# Mutating a minibinder against an L,D-transpeptidase domain

The target is a protein containing an L,D-transpeptidase catalytic domain. The binding site spans strands and loops, where exposed aromatic side chains sit among many arginines and lysines.

Target sequence: MRRRGRTARRGLVAATAVVLTAGAVAGCEAKETGAGGPLIKISQAPQKAPAAPPSKPSAPPTHSAPPAEPAPPRVEQQPKPARPAARTVVRMAPGSRGDHVRDLQARLRQLGLFGRNPTGYYGSVTAGSVTAFQKKHGLAPTGKVTDPVLTALRARTRQPTRMELYPPTSRPPAAPDPRCTTGRALCISKSSRTAVWMVDGKIRQAMDVRFGSAYTPTREGRFKVNFKSRHHHSTLYDTPMPYAMFFSRGQAVHYSADFAARGYAGASHGCVNVRDKATIAKVFAEIRPGDKVIVYK

The starting design is a helical minibinder of 79 residues: KEFTDEEKDEFFGSEEEQQKRFERFHKKYSKNGKLTRKEEFLMWLAFTRETEKIAKEQGYDLKFNEDFSDEEYLKLFEQ

Computed backbone of the complex, before any changes:
């Protein structure tokens, strides 16, 4: 039982069990090996819901805010007295939460000063990013946001889009490879473990992806979709491969219920697994044979 | 020539027609629904060449093997 306890499947018929995980690119696709049922061991075919996502993921409240104590932040306002010029009100500081913090984080990310997805919580990473912004722009490096900081920040940033405020991926997508910036491309970064569907340089969809193991690596390079199959079934592993978009012989980008259920605890046999079924369905509807698939670090 | 999405759909047929084409190639190369690694390589090669032929007949110069030659792919599949 190789993997996964789990897994993706049972099943099967032991035919040809000899797919050497053999590093061939035989990977993830439709190969029936006698091993491990590819059947999604996941009892639930579609985990349809990601529980609701977004909107309030980090729901600020999650920090068990007993509304009771923004206490710590107050401490950071030590300037209790001080300065006349200090009539400036502190708008956000460590401990702050909410949509305005999320907006701040997204704007700092536009400037390359915040390397994480927005959370809506002003912690030490956010304070460090604000300090870096202040230093770069000749403001007092307090790590706290005042109206002058907001003015300077807004002058140098755009209002964040919904995607910037609530990224659809668990990590920020890597910068697109130059080959992705023209025409239509599914742009797949191994380093960020994200794929973005791009048309004429604009990102239309972004999704988390999982790759092949070291023994069955996903091929890197410039490819094109040669076949797509909405309800593809691996005859070799006896597993479903929904929304399969084949780009390098038997390697495909497809939805994986195993990835949706187990995250990065597993790997594919070389295919690019997607865990958000709704997102890959949108890509599948637009992508066509001949569209680019770029796999890069 | 740049082709629209609708034009591309017409080249390769409906989703159902494309699926049936793939199934014919899979059946041709499989034995009892199974493919050895070499049979899988040959099936994908033949299917890819047919897709290129269909596109070329419409004036769409589509090529899939830009980073890997057929020999390089075969070598990967023979491991």
């Amino acid at each position: 039982m190789r993997r996964r306890g789990r897994t993706a499947r049972r099943g099967l018929v032991a035919a040809t069990a000899v797919v050497l995980t053999a590093g061939a690119v035989a990977g993830c696709e439709a190969k029936e090996t006698g091993a491990g049922g590819p059947l999604i061991k996941i009892s639930q075919a579609p985990q349809k819901a990601p529980a609701a996502p977004p909107s309030k993921p980090s729901a600020p409240p999650t920090h068990s805010a007993p509304p009771a104590e923004p206490a710590p932040p107050r401490v950071e306002q030590q300037p209790k007295p001080a300065r006349p010029a200090a009539r400036t009100v502190v708008r956000m500081a460590p401990g702050s939460r909410g949509d305005h913090v999320r907006d701040l984080q997204a704007r700092l990310r536009q400037l390359g000063l915040f390397g994480r997805n927005p959370t809506g919580y002003y912690g030490s990473v956010t304070a460090g990013s604000v300090t870096a912004f202040q230093k770069k722009h000749g403001l007092a490096p307090t790590g706290k946001v005042t109206d002058p900081v907001l003015t300077a920040l807004r002058a140098r940033t755009r209002q964040p889009t919904r995607m910037e405020l609530y990224p659809p991926t668990s990590r920020p997508p890597a910068a697109p490879d130059p080959r992705c910036t023209t025409g239509r491309a599914l742009c797949i970064s191994k380093s960020s473990r994200t794929a973005v569907w791009m048309v004429d340089g604009k990102i239309r969809q972004a999704m988390d992806v999982r790759f092949g193991s070291a023994y069955t690596p996903t091929r890197e390079g410039r490819f094109k979709v040669n076949f797509k199959s909405r309800h593809h079934h691996s005859t070799l592993y006896d597993t479903p491969m929904p929304y399969a978009m084949f780009f390098s012989r038997g390697q495909a980008v497809h939805y994986s219920a195993d990835f949706a259920a187990r995250g990065y605890a597993g790997a594919s046999h070389g295919c690019v697994n997607v865990r958000d079924k709704a997102t890959i369905a949108k890509v599948f509807a637009e992508i066509r044979p001949g569209d680019k698939v770029i796999v890069y670090k | 020539k740049e082709f629209t999405d609708e034009e591309k759909d017409e080249f390769f047929g409906s989703e159902e027609e494309q699926q049936k084409r793939f199934e014919r190639f899979h059946k041709k190369y499989s034995k009892n629904g199974k493919l050895t690694r070499k049979e899988e390589f040959l099936m994908w090669l033949a299917f890819t060449r047919e897709t290129e032929k269909i596109a070329k007949e419409q004036g769409y110069d589509l090529k899939f093997n830009e980073d890997f030659s057929d020999e390089e792919y075969l070598k990967l599949f023979e491991q």

All structures and binding effects described here are computed, not measured. Each candidate is compared with the parent sequence, meaning the best design up to that point.

## 1. F22->Y

With F22->Y, in the binder's second helix, the design is expected to be a much stronger binder. Both rings lie against target F227 and H232. The pose shifts, bringing binder R37 onto target L236 and binder L45 onto target R249. Tyrosine's hydroxyl may suit this partly polar patch, although no new hydrogen bond appears for it. This candidate becomes the parent sequence.

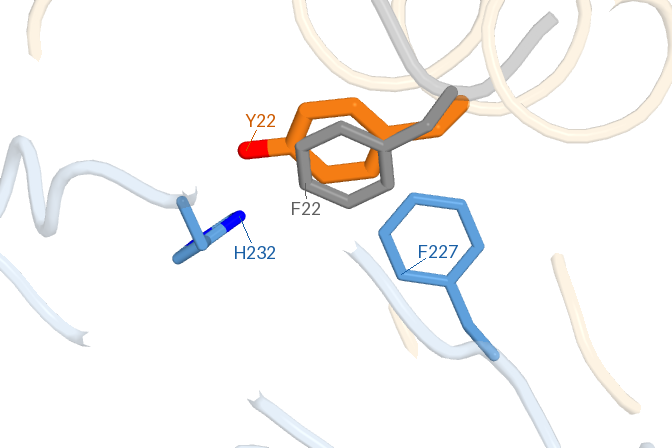
F22->Y beside target F227 and H232, with the old side chain gray, the new one orange and target residues blue. These views use one predicted model apiece and draw its polar contacts as dashes; the description keeps to bonds found in a majority of the models.

## 2. F47->V

The predicted effect of F47->V, in helix 3, is strongly negative. Binder F47 rests on target F227, whereas the valine variant has no reliable pose. A short, branched side chain probably cannot cover that ring.

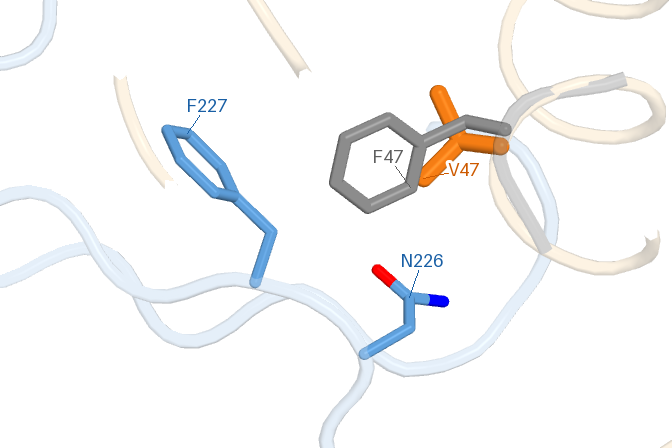
F47->V overlaid on the parent's pose, near target N226 and F227.

## 3. R49->K

R49->K, also in helix 3, comes out ahead in the prediction. Neither side chain keeps a steady contact with the target. The binder moves, gaining contact between its N65 and target F223 while losing two polar links to target K224. These changes do not clearly explain the gain. K49 is carried forward.

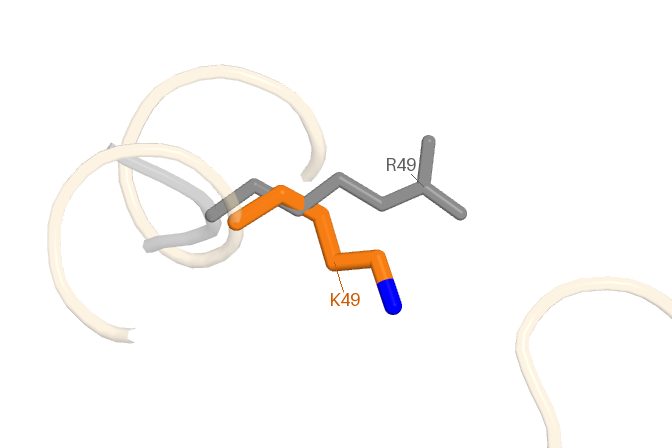
R49->K in the new pose, with no target residue close enough to draw.

## 4. D5->N and L76->A

Together, D5->N and L76->A have a negative predicted effect. In helix 1, binder D5 forms salt bridges with target R184 and R288. Neutral asparagine replaces them with hydrogen bonds to R184 and the backbone of target E286. Position 76, in helix 4, has no stable target contact either way. Losing the charge is a plausible cause, but the mutations are not separated.

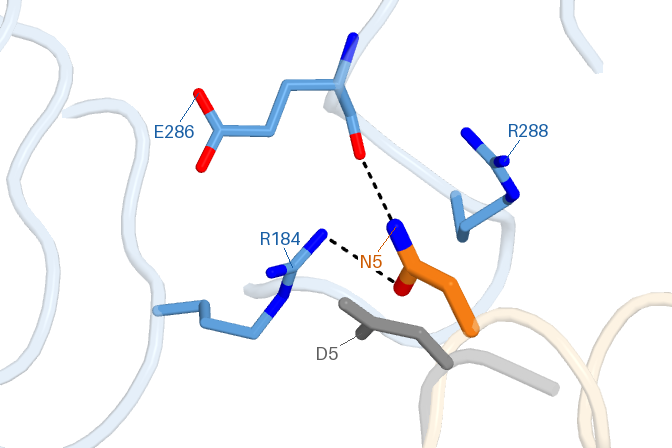
D5->N in the new pose, with target R184, E286 and R288.

## 5. W44->F

W44->F, in helix 3, is expected to give a weaker binder. Phenylalanine touches the same target residues as tryptophan: F227, F246, R249 and G250. The smaller ring may fill this space less completely, and the altered pose also costs binder K8 its salt bridge with target D291.

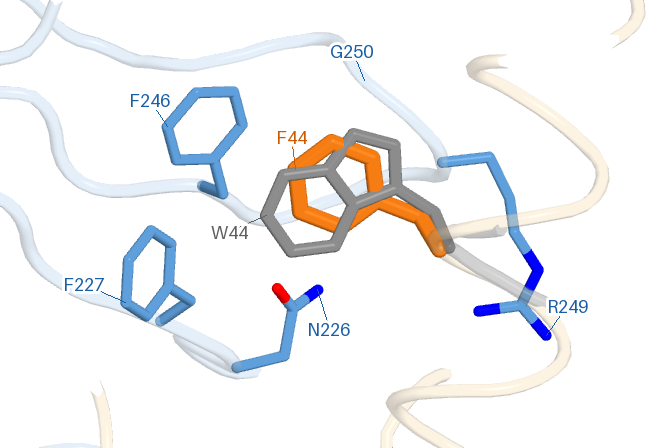
W44->F among target N226, F227, F246, R249 and G250.

## 6. Y22->L and Y73->R

The candidate carrying Y22->L and Y73->R falls far behind in the prediction, and its placement is uncertain. In the parent sequence, Y22 covers target F227 and H232, while Y73 in helix 4 lies against target R219 and R249 and hydrogen-bonds to S248. Two aromatic rings are lost, and the new arginine could be repelled by the target's own. Either mutation could be responsible.

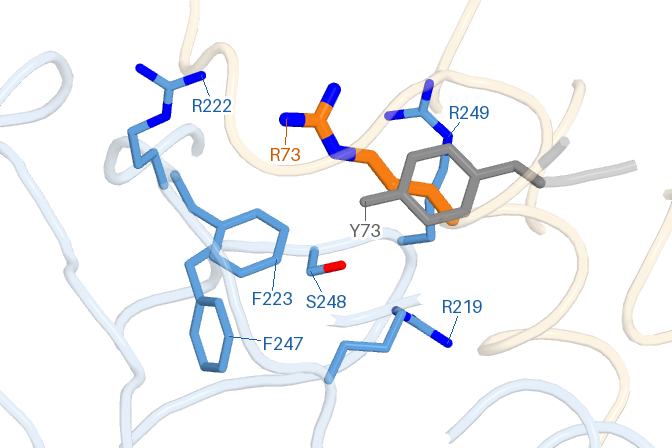
Y73->R overlaid on the parent's pose, near target residues including R219, S248 and R249.

## 7. F64->A

F64->A, in the loop between helices 3 and 4, is expected to make a far weaker binder. F64 lies along target strand residues K224, V225 and N226, with a backbone-to-backbone hydrogen bond to K224. No dependable pose emerges with alanine, which suggests that the loop needs side-chain bulk to settle on the strand.

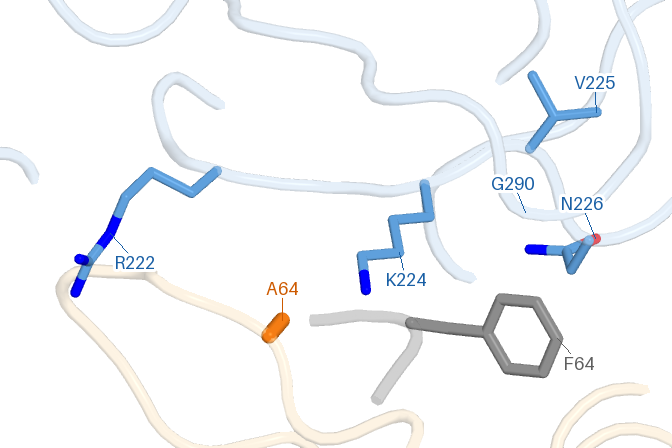
F64->A overlaid on the parent's pose, near target residues including K224, V225 and N226.

## 8. D9->E and F41->I

For D9->E with F41->I, the predicted effect is large and negative. Binder D9, in helix 1, forms a salt bridge with target R288, and binder F41, in helix 3, leans on target R249. Neither replacement holds a steady target contact, so this comparison alone cannot apportion the loss.

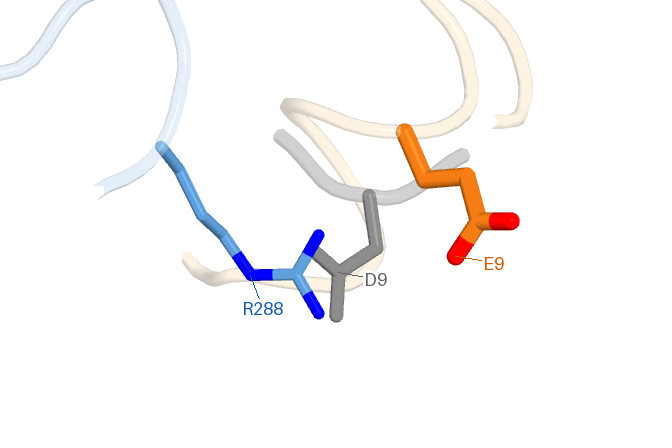
D9->E beside target R288.

## 9. D9->E

Alone, D9->E comes out behind in the prediction. The salt bridge to target R288 again disappears, and neighbouring binder K8 loses its contacts with target R288 and D291. The charge is unchanged, so glutamate's extra length probably fits poorly. The drop is smaller than in candidate 8, suggesting that F41->I adds a cost there.

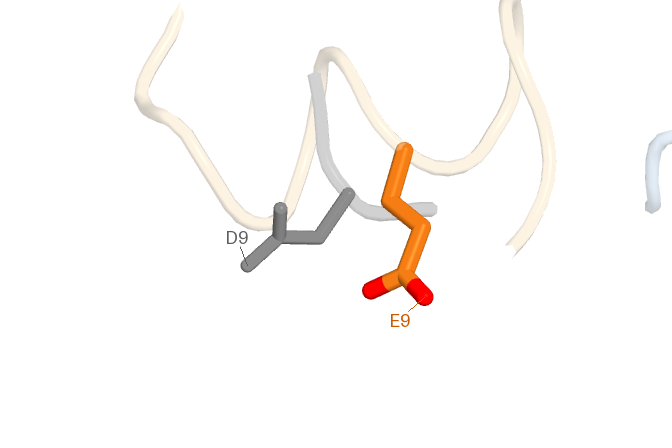
D9->E in the new pose, with no target residue within drawing range.

## 10. F64->W

The loop mutation F64->W has a strongly negative predicted effect. Tryptophan keeps the backbone hydrogen bond and contacts with target K224 and N226, but not V225, and binder D67 no longer rests on target R222. The larger, rigid ring may be hard to accommodate along the strand.

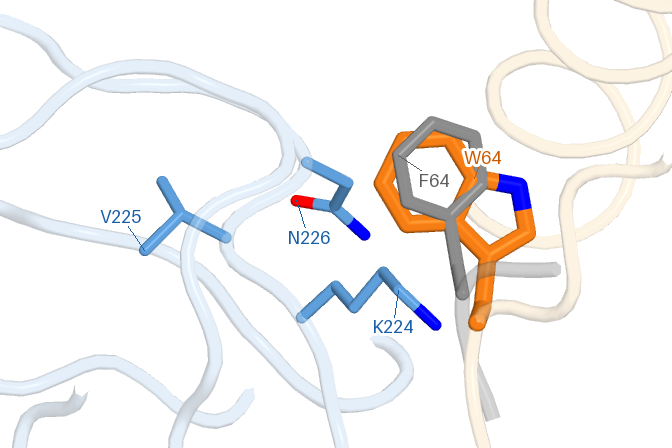
F64->W in the new pose, alongside target K224, V225 and N226.

## 11. F47->Y and E72->Q

Combining F47->Y and E72->Q is expected to give a much weaker binder. Tyrosine still meets target F227, and position 72 in helix 4 has no steady target contact before or after. As the pose changes, binder T48 leaves target N226 and binder K8 leaves target R288. The hydroxyl may be awkward here, but the lost negative charge could also matter on this basic surface.

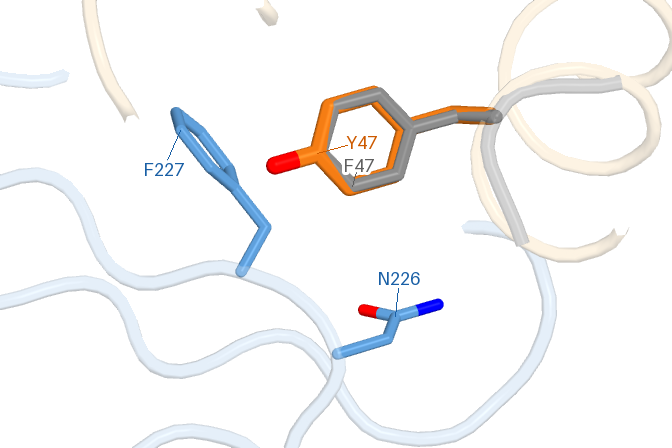
F47->Y in the new pose, next to target N226 and F227.

## 12. E15->F

E15->F, in helix 2, lands far behind in the prediction. Glutamate forms a salt bridge with target R230 and touches F284, while phenylalanine lies on target K228 instead. Binder Q19 also loses its hydrogen bond to target S229. The new nonpolar contact apparently cannot replace these polar ones.

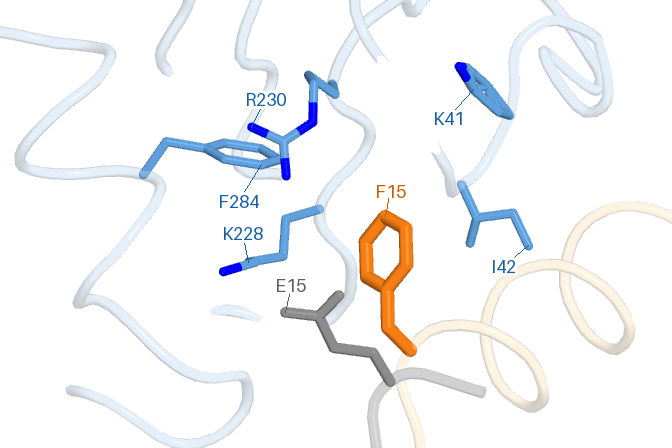
E15->F with nearby target residues including K228, R230 and F284.

## 13. K8->H and Y73->T

The predicted effect of K8->H plus Y73->T is strongly negative. In helix 1, histidine touches target R288 and P289 but lacks lysine's salt bridge with target D291. In helix 4, threonine only grazes target R219 and R249 and lacks tyrosine's hydrogen bond to S248. Both losses may contribute.

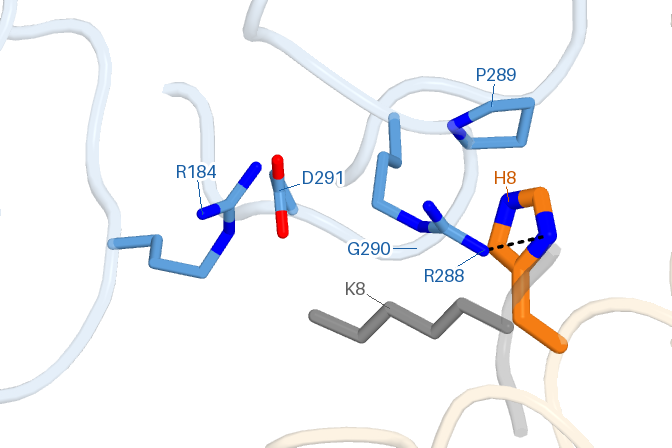
K8->H near target R184, R288, P289, G290 and D291.

## 14. F64->M and Q79->S

F64->M with Q79->S leaves predicted binding about level, and the parent sequence is retained. Methionine preserves the backbone hydrogen bond and contacts with target K224 and N226. Terminal position 79 has no steady contact in either form. Like tryptophan, methionine misses target V225, so that contact alone is unlikely to explain candidate 10. A flexible, medium-sized side chain seems tolerable, though a new salt bridge between binder E2 and target K292 may offset some loss.

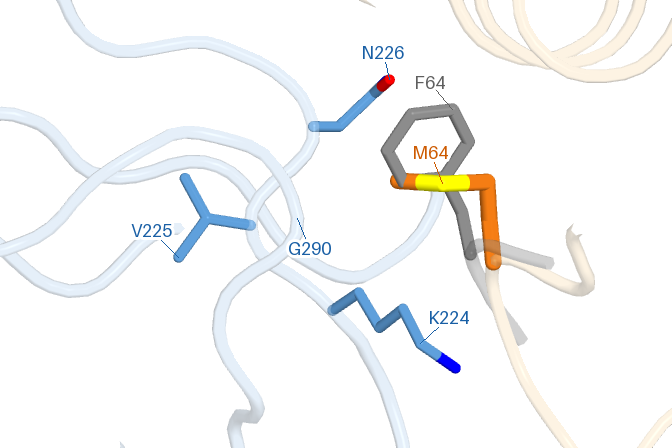
F64->M beside target K224, V225, N226 and G290.

## 15. K53->E and I54->L

With K53->E and I54->L, both in helix 3, the design is expected to be a stronger binder. Neither original residue contacts the target steadily. E53 does not either, and L54 only brushes target I40, so the contacts explain little. A more negative binder may suit this basic site, but neither mutation is tested alone. Both enter the parent sequence.

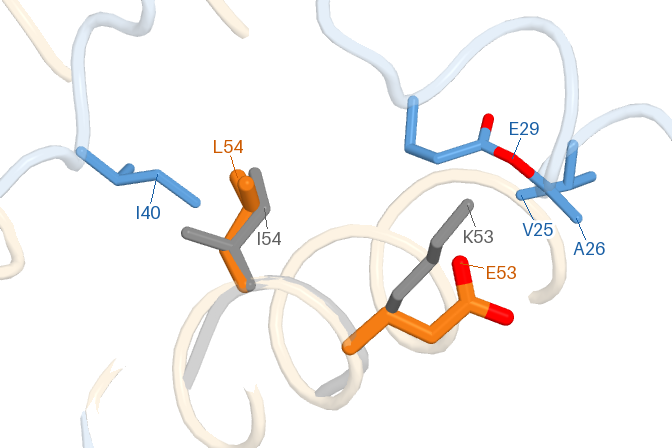
K53->E and I54->L in the new pose, with target V25, A26, E29 and I40.

## 16. R37->M

R37->M, in helix 3, makes essentially no difference in the prediction. Both side chains rest on target L236, suggesting that this contact relies on the carbon chain more than the charge. The parent sequence keeps R37.

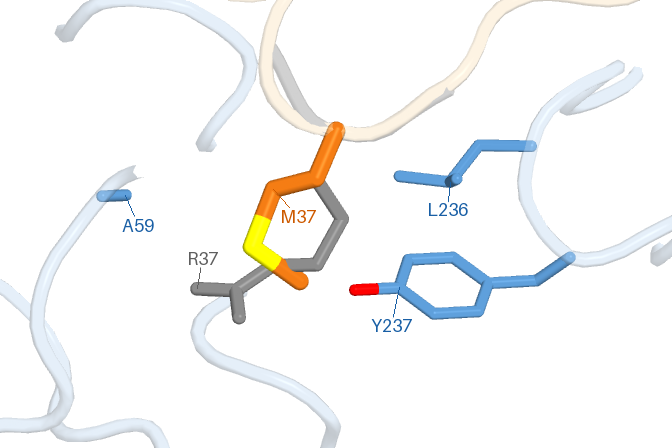
R37->M in the new pose, near target A59, L236 and Y237.

## The final design

Candidate 15 is the best overall, carrying F22->Y, R49->K, K53->E and I54->L. It comes out far ahead of the starting design in the prediction, with a confidently modelled interface.

Final sequence: KEFTDEEKDEFFGSEEEQQKRYERFHKKYSKNGKLTRKEEFLMWLAFTKETEELAKEQGYDLKFNEDFSDEEYLKLFEQ

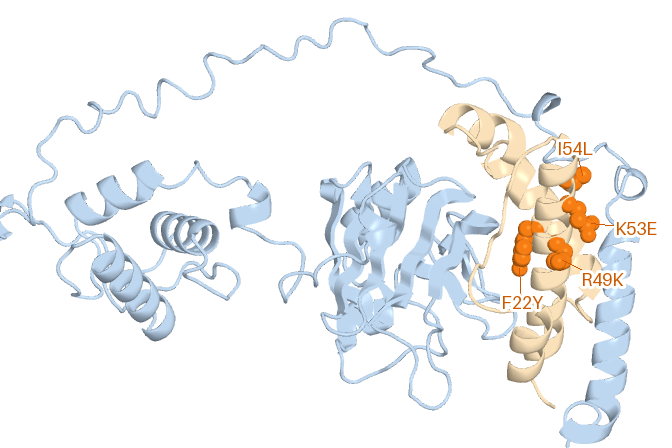
The final complex, with the target pale blue, the binder pale orange and side chains that differ from the start as orange spheres.

## What the predictions favor

The predictions favor an aromatic cluster around target F227: tyrosine at binder position 22, tryptophan at 44 and phenylalanine at 47. Along target K224 to N226, binder position 64 suits phenylalanine and appears to tolerate methionine, while alanine and tryptophan are disfavored. Binder F41 and Y73, both against target R249, also seem worth keeping, although each is changed only alongside another mutation.

Around this core, the predictions favor acidic residues facing the target's arginines. Binder D9 pairs with R288 and E15 with R230, and less direct evidence supports D5 against R184 and R288. Binder K8 supplies the opposite charge for target D291. The changes to avoid are shrinking the core aromatics, removing these charge pairs and lengthening D9 to glutamate. Positions 49, 53 and 54, at or beyond the interface's edge, offer room for predicted gains that direct contacts do not explain.